# Fitting a nanobody to a Shewanella DUF6538 protein

An aspartate sits in a loop just after a phenylalanine and a leucine, putting a negative charge beside greasy side chains. This site belongs to our target, a DUF6538 domain-containing protein from Shewanella. Nobody has measured binding here: every structure and outcome is a computed prediction.

The target: MTQPYHDLKSGIWKIRKEISVHLRPFLDGKVELKRSLGTKDAYEAKTTAGGVIVEFESAIALLRQEKEQKITPALLV

The starting nanobody: QLQLVESGGGLVQAGGSMRLSCAASRNISYMIVGWHRQAPGKQRELVAKISKRGTRSADSVKGRFTISRDNTKNTVYLQMNSLKVEDTAVYYCAAFDIYDSRLYWGQGTQVTVSS

Predicted structure:
């Protein structure tokens, strides 16, 4: 499950989500999605992270949803 | 930030064709852009996408819908041919900016296919 992490260099909380190897070519080889949560406060970071997680999941679905819709066990050839 | 405006929807008879446009307020040539649709009572589904690696369409519209883009106009198109009543939905353009990690949506355009 994707969780906020504390960037020790800046003191700012961030969130990241690793991109599956098969999807990386669509993102110029990008290994992860990353976003600053704009705060040094852990509670505020956790409160804010939910919206970013949903956005990241929606972006990943844009990259792969077609593939899951193509596979039907009865029609797979 | 980024504004996406869909246009070109409307009423069309089954078997007909229609082209949707998604006009962007700035350069989207590097983004991953998808057309989605949502029929009443159904979940929103991706129907076609375009990226630097090419295009792809969902099986439900394969051979009938073609996504393309004109980078000089910051516009992405969905050419819909051989339309069926089942294609009736609100069509949304979505663009994912891989550098700011943000997904942007348009407001949607209604496509209604009558028999």
């Amino acid at each position: 499950m994707t969780q906020p992490y504390h960037d020790l260099k800046s003191g700012i909380w961030k969130i990241r989500k690793e991109i599956s190897v098969h999807l990386r070519p669509f993102l110029d080889g990008k290994v992860e999605l990353k976003r600053s949560l704009g705060t040094k406060d852990a509670y505020e970071a956790k409160t804010t992270a939910g919206g970013v997680i949903v956005e990241f999941e929606s972006a990943i679905a844009l990259l792969r949803q077609e593939k899951e819709q193509k596979i039907t066990p009865a029609l797979l050839v | 930030q980024l504004q996406l405006v869909e246009s070109g929807g409307g009423l069309v008879q089954a078997g007909g064709s229609m082209r949707l446009s998604c006009a962007a307020s700035r350069n989207i040539s590097y983004m991953i852009v998808g057309w989605h649709r949502q029929a009443p009572g159904k979940q929103r589904e991706l129907v076609a996408k375009i990226s630097k690696r090419g295009t792809r369409s969902a099986d439900s519209v394969k051979g009938r819908f073609t996504i393309s883009r004109d980078n000089t106009k910051n516009t992405v198109y969905l050419q819909m041919n051989s339309l069926k009543v089942e294609d009736t939905a609100v069509y949304y353009c979505a663009a994912f900016d891989i550098y700011d990690s943000r997904l942007y949506w348009g407001q949607g355009t209604q496509v209604t296919v009558s028999s």

Numbering runs sequentially along each chain, without an antibody scheme. All edits are to the binder.

## 1. I to H at position 98

What does this CDR3 edit do to the interaction? It is predicted to tighten it, giving a new lead. Like isoleucine, histidine touches target L27 and makes a backbone hydrogen bond to K30. In a shifted pose it also hydrogen-bonds to target D28, which may explain the gain.

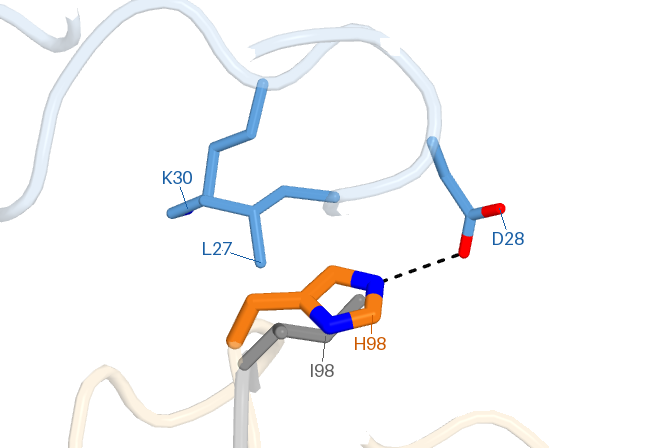
I to H at position 98, with the old side chain gray, the new one orange, and target L27, D28 and K30 blue. Only one of the repeated predictions is pictured each time, with dashes for its possible hydrogen bonds; only those that persist from model to model count as bonds in the text.

## 2. R to Y at position 53

Keep this CDR2 edit or cut it? Keep it: predicted binding improves. Arginine lies against target P25 and F26, while tyrosine settles on F26 as the pose shifts. A ring plausibly suits that nonpolar patch better than a charge.

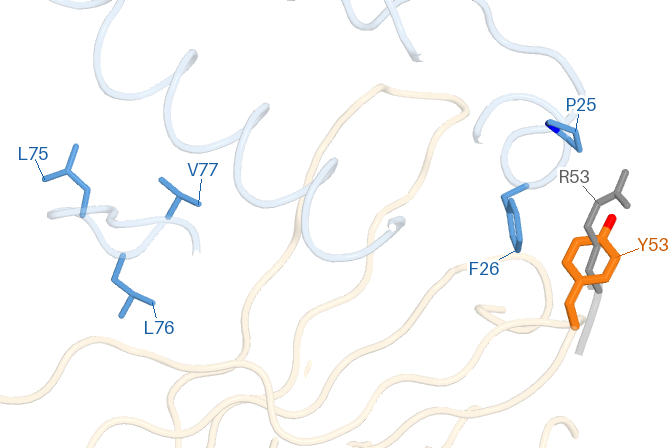
R to Y at position 53, with target P25 and F26.

## 3. I to V at position 32, Y to N at position 99

Is binding preserved, improved or reduced? Improved, the prediction says, and both edits carry forward. In CDR1, valine retains isoleucine's contacts with target F26, L62 and L63. In CDR3, asparagine gives up tyrosine's hydrogen bond to target D28 and finds no lasting partner. The pose moves too, and neither edit can take sole credit.

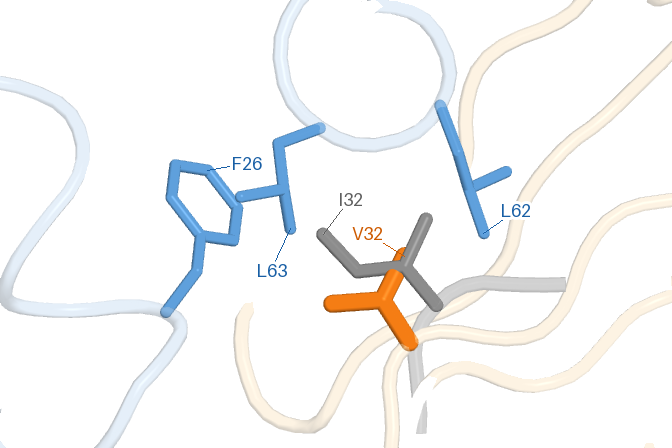
I to V at position 32, with target F26, L62 and L63.

## 4. H to I at position 98

How does binding fare with isoleucine back? It is computed to be about unchanged, so the current lead keeps histidine. Both residues touch target L27, D28 and K30. The hydrogen bond to D28 disappears and the pose adjusts, suggesting that bond is dispensable here.

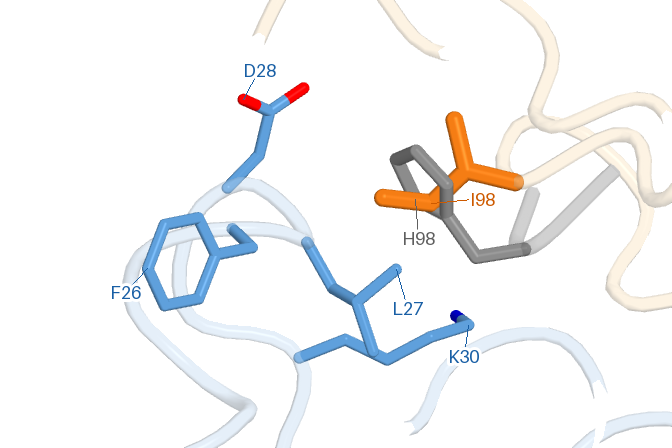
H to I at position 98, with target L27, D28 and K30.

## 5. F to S at position 96

What does serine here do to the interaction? It loosens it greatly in the model, and phenylalanine stays. The CDR3 ring rests against target L27, L33 and A59, whereas the serine variant cannot be placed reliably. Serine is probably too small and polar to cover this hydrophobic patch.

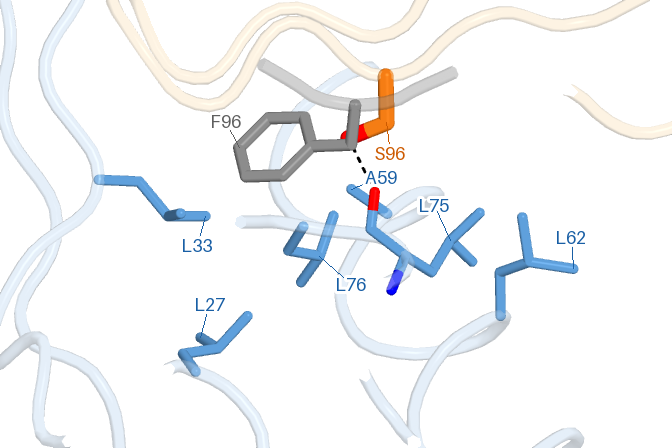
F to S at position 96, with target L27, L33 and A59.

## 6. V to S at position 32

Is this edit one to keep? Yes: predicted binding improves greatly, making this the current lead. Valine's packing against target F26, L62 and L63 gives way to a hydrogen bond with D28.

The binder also repositions. Its K52 loses a salt bridge to target D28, but framework residues R44 and L46 gain backbone hydrogen bonds to target Q65 and Q69, respectively. The benefit may come from this wider rearrangement.

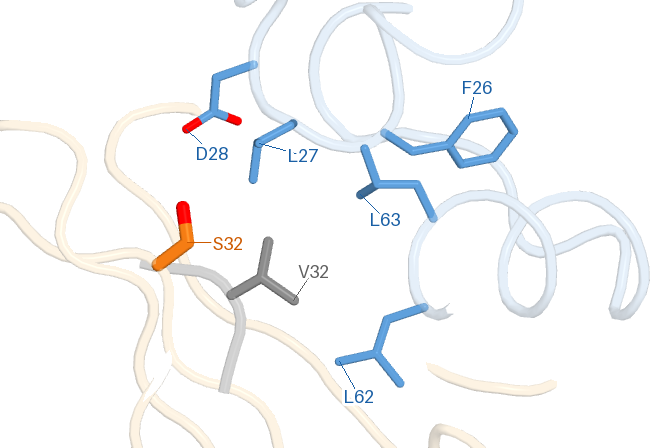
V to S at position 32, with target F26, D28, L62 and L63.

## 7. S to N at position 51

Does this CDR2 edit preserve, improve or reduce binding? It reduces modelled binding, so serine remains. Both side chains hydrogen-bond to target D28, and asparagine also presses against it. The extra bulk may fit poorly, though the contacts show no clear cause.

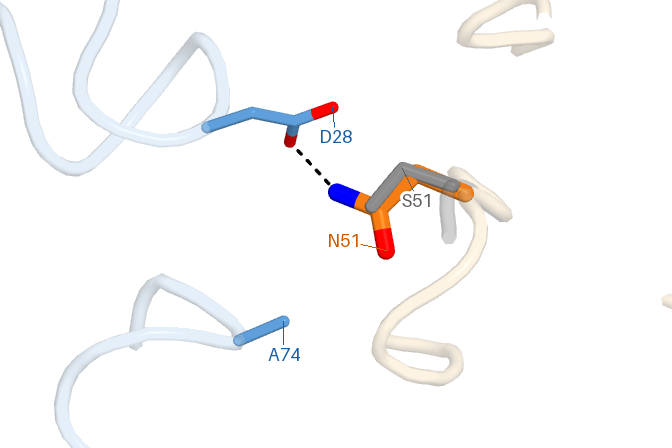
S to N at position 51, with target D28 and A74.

## 8. L to F at position 103

What is the outcome for binding? Little change is predicted, and leucine stays. This CDR3 residue touches target L62, and phenylalanine reaches A59 as well. There seems to be room for a ring but no reward for it.

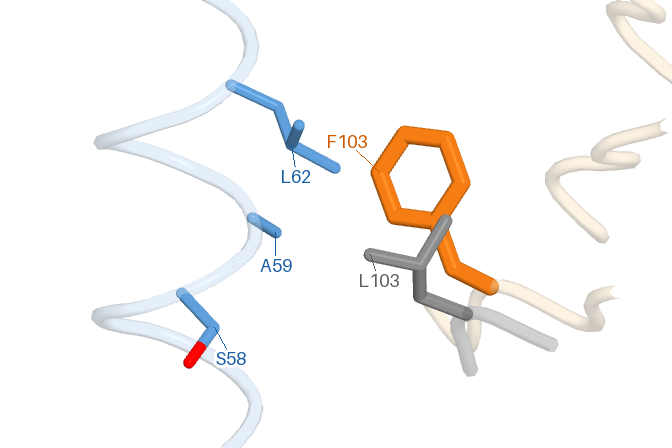
L to F at position 103, with target A59 and L62.

## 9. S to I at position 32, Y to R at position 53

What does restoring these starting residues do? It sharply loosens the predicted interaction, and the current lead stands. Isoleucine trades the hydrogen bond to target D28 for packing against L62 and L63. Position 53 leaves target D28 and L75 for P25 and F26. The pose shifts and the framework hydrogen bonds from round 6 vanish, consistent with their mattering, although the two edits share the suspicion.

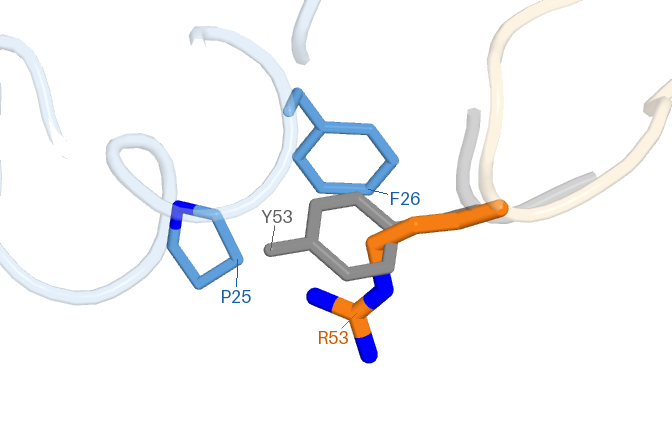
Y to R at position 53, with target P25 and F26 and the old binder laid onto the new pose.

## 10. H to I at position 98, D to S at position 100

Keep this pair or cut it? Cut it: computed binding is far worse. Backbone hydrogen bonds to target K30 and R35 survive, but position 98 stops touching target L27 and D28, and binder S32 loses its bond to D28. Isoleucine is harmless in round 4, but that is a different pose, so we cannot simply blame position 100.

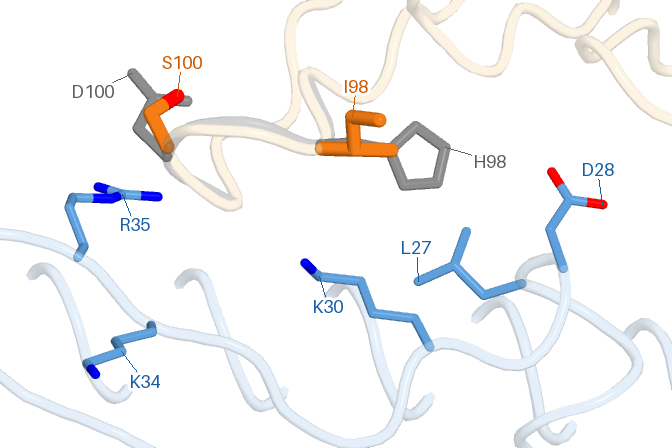
H to I at position 98 and D to S at position 100, with target L27, D28, K30 and R35.

## 11. R to Y at position 56

Is binding improved, reduced or preserved? Preserved in the model, so the current lead is unchanged. Tyrosine forfeits this CDR2 arginine's salt bridge to target E66 and its hydrogen bond to the F26 backbone. Both residues lie against target I71, P73 and A74, so that packing may be enough.

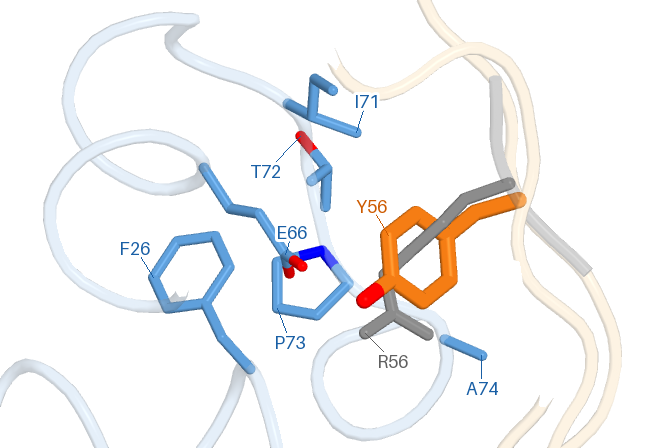
R to Y at position 56, with target F26, E66, I71, P73 and A74.

## 12. R to Y at position 102

How does binding respond to the same swap in CDR3? It is predicted to suffer, and arginine stays. Tyrosine still touches target R35 and removes the pairing of like charges there, but it loses the salt bridge to target E55. That attraction apparently outweighs the repulsion.

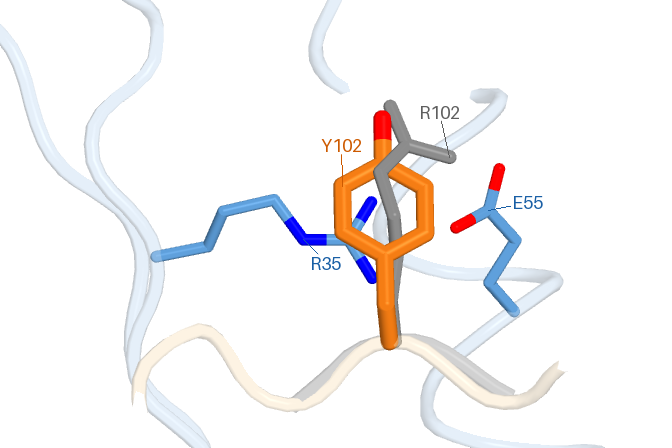
R to Y at position 102, with target R35 and E55.

## 13. S to D at position 32

What does an acid here do to the interaction? Nothing notable is predicted, and serine is retained. The hydrogen bond to target D28 is replaced by neighbouring negative charges. This tolerance suggests that round 6 owes more to removing a hydrophobic side chain than to that particular bond.

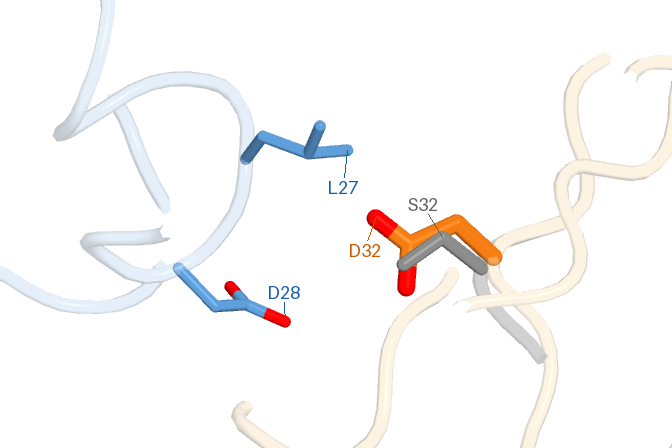
S to D at position 32, with target L27 and D28.

## 14. Y to K at position 53

Keep, cut or indifferent? Indifferent: expected binding is flat, so tyrosine stays. Lysine holds the contact with target D28 but loses L75, and binder S32 drops its hydrogen bond. A positive charge near D28 brings no evident advantage.

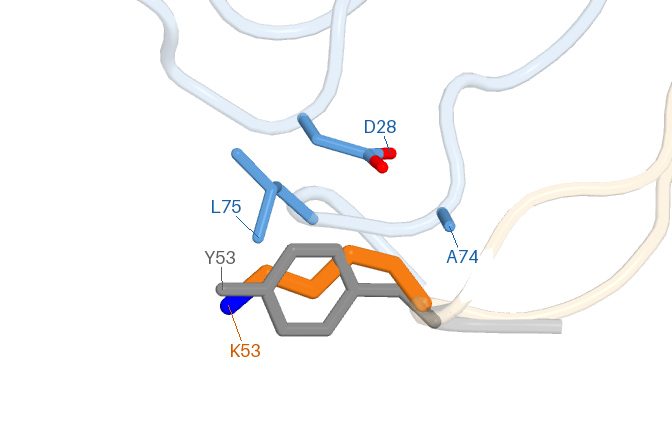
Y to K at position 53, with target D28, A74 and L75.

## 15. Y to D at position 53

Does the opposite charge improve, preserve or reduce binding? It preserves predicted binding without displacing the current lead. Aspartate loses target L75 and sits against the like-charged D28. New hydrogen bonds from binder K52 and T55 to the target backbone may compensate.

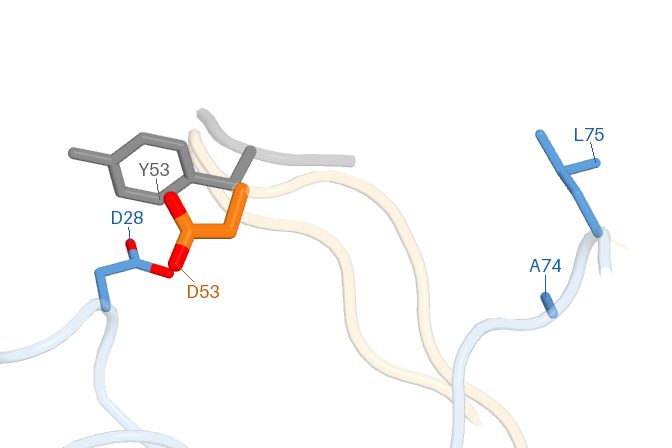
Y to D at position 53, with target D28, A74 and L75.

## 16. S to Q at position 101

How does binding come out after this CDR3 edit? It is badly impaired in the model, and the edit is dropped. Glutamine keeps serine's hydrogen bonds to target K34 and R35, but rests against L33 and K34 instead of L33 and F56. Elsewhere, binder R56 loses its salt bridge to target E66. The longer side chain may fit poorly against the target strand and disturb distant contacts.

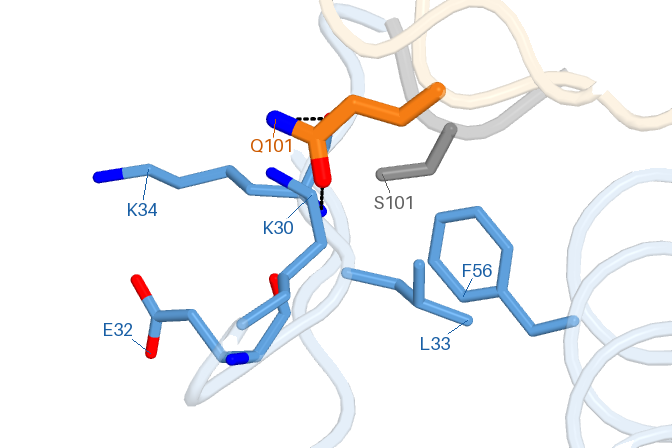
S to Q at position 101, with target L33, K34 and F56.

## 17. R to D at position 102

What does reversing this charge do? It is predicted to loosen the interaction severely, so arginine remains. Arginine touches target R35 and pairs with E55, while the aspartate variant has no trustworthy placement. Losing that salt bridge, as in round 12, and adding repulsion from E55 is a plausible explanation.

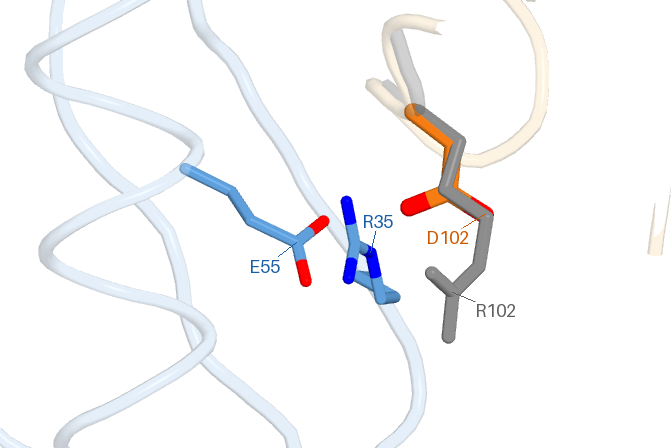
R to D at position 102, with target R35 and E55 and the variant laid onto the earlier design's pose.

## What this target wants

The best design is the one from round 6, predicted to bind far better than the start. It carries S32, Y53, H98 and N99.

Its sequence: QLQLVESGGGLVQAGGSMRLSCAASRNISYMSVGWHRQAPGKQRELVAKISKYGTRSADSVKGRFTISRDNTKNTVYLQMNSLKVEDTAVYYCAAFDHNDSRLYWGQGTQVTVSS

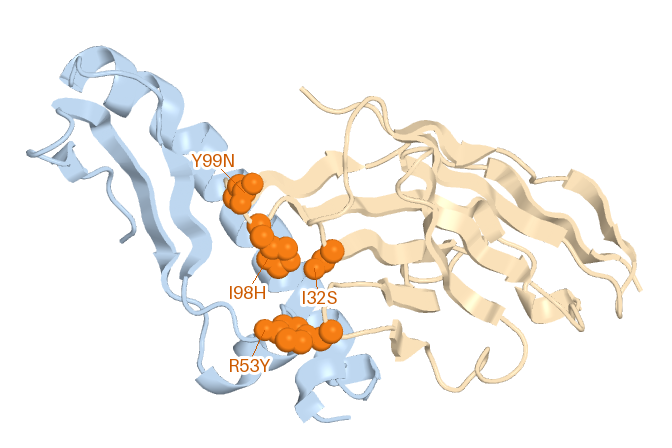
The final complex, with the target pale blue, the binder pale orange and side chains that differ from the start as orange spheres.

In CDR3, the predictions favor a large hydrophobic residue at position 96 against target L27 and L33, a small one at 101 beside the target strand, and arginine at 102 facing target E55. Binder H98 and D100 are best kept, since replacing them together is costly.

Elsewhere they favor a small polar residue at 32 and serine at 51, both near target D28, in a pose that lets the framework reach target Q65 and Q69. In that pose, binder position 53 accepts either charge, while 56 and 103 accept aromatic rings.

The changes they disfavor are a greasy side chain at 32, longer side chains at 51 or 101, a small polar residue at 96, and loss of the positive charge at 102, especially its reversal.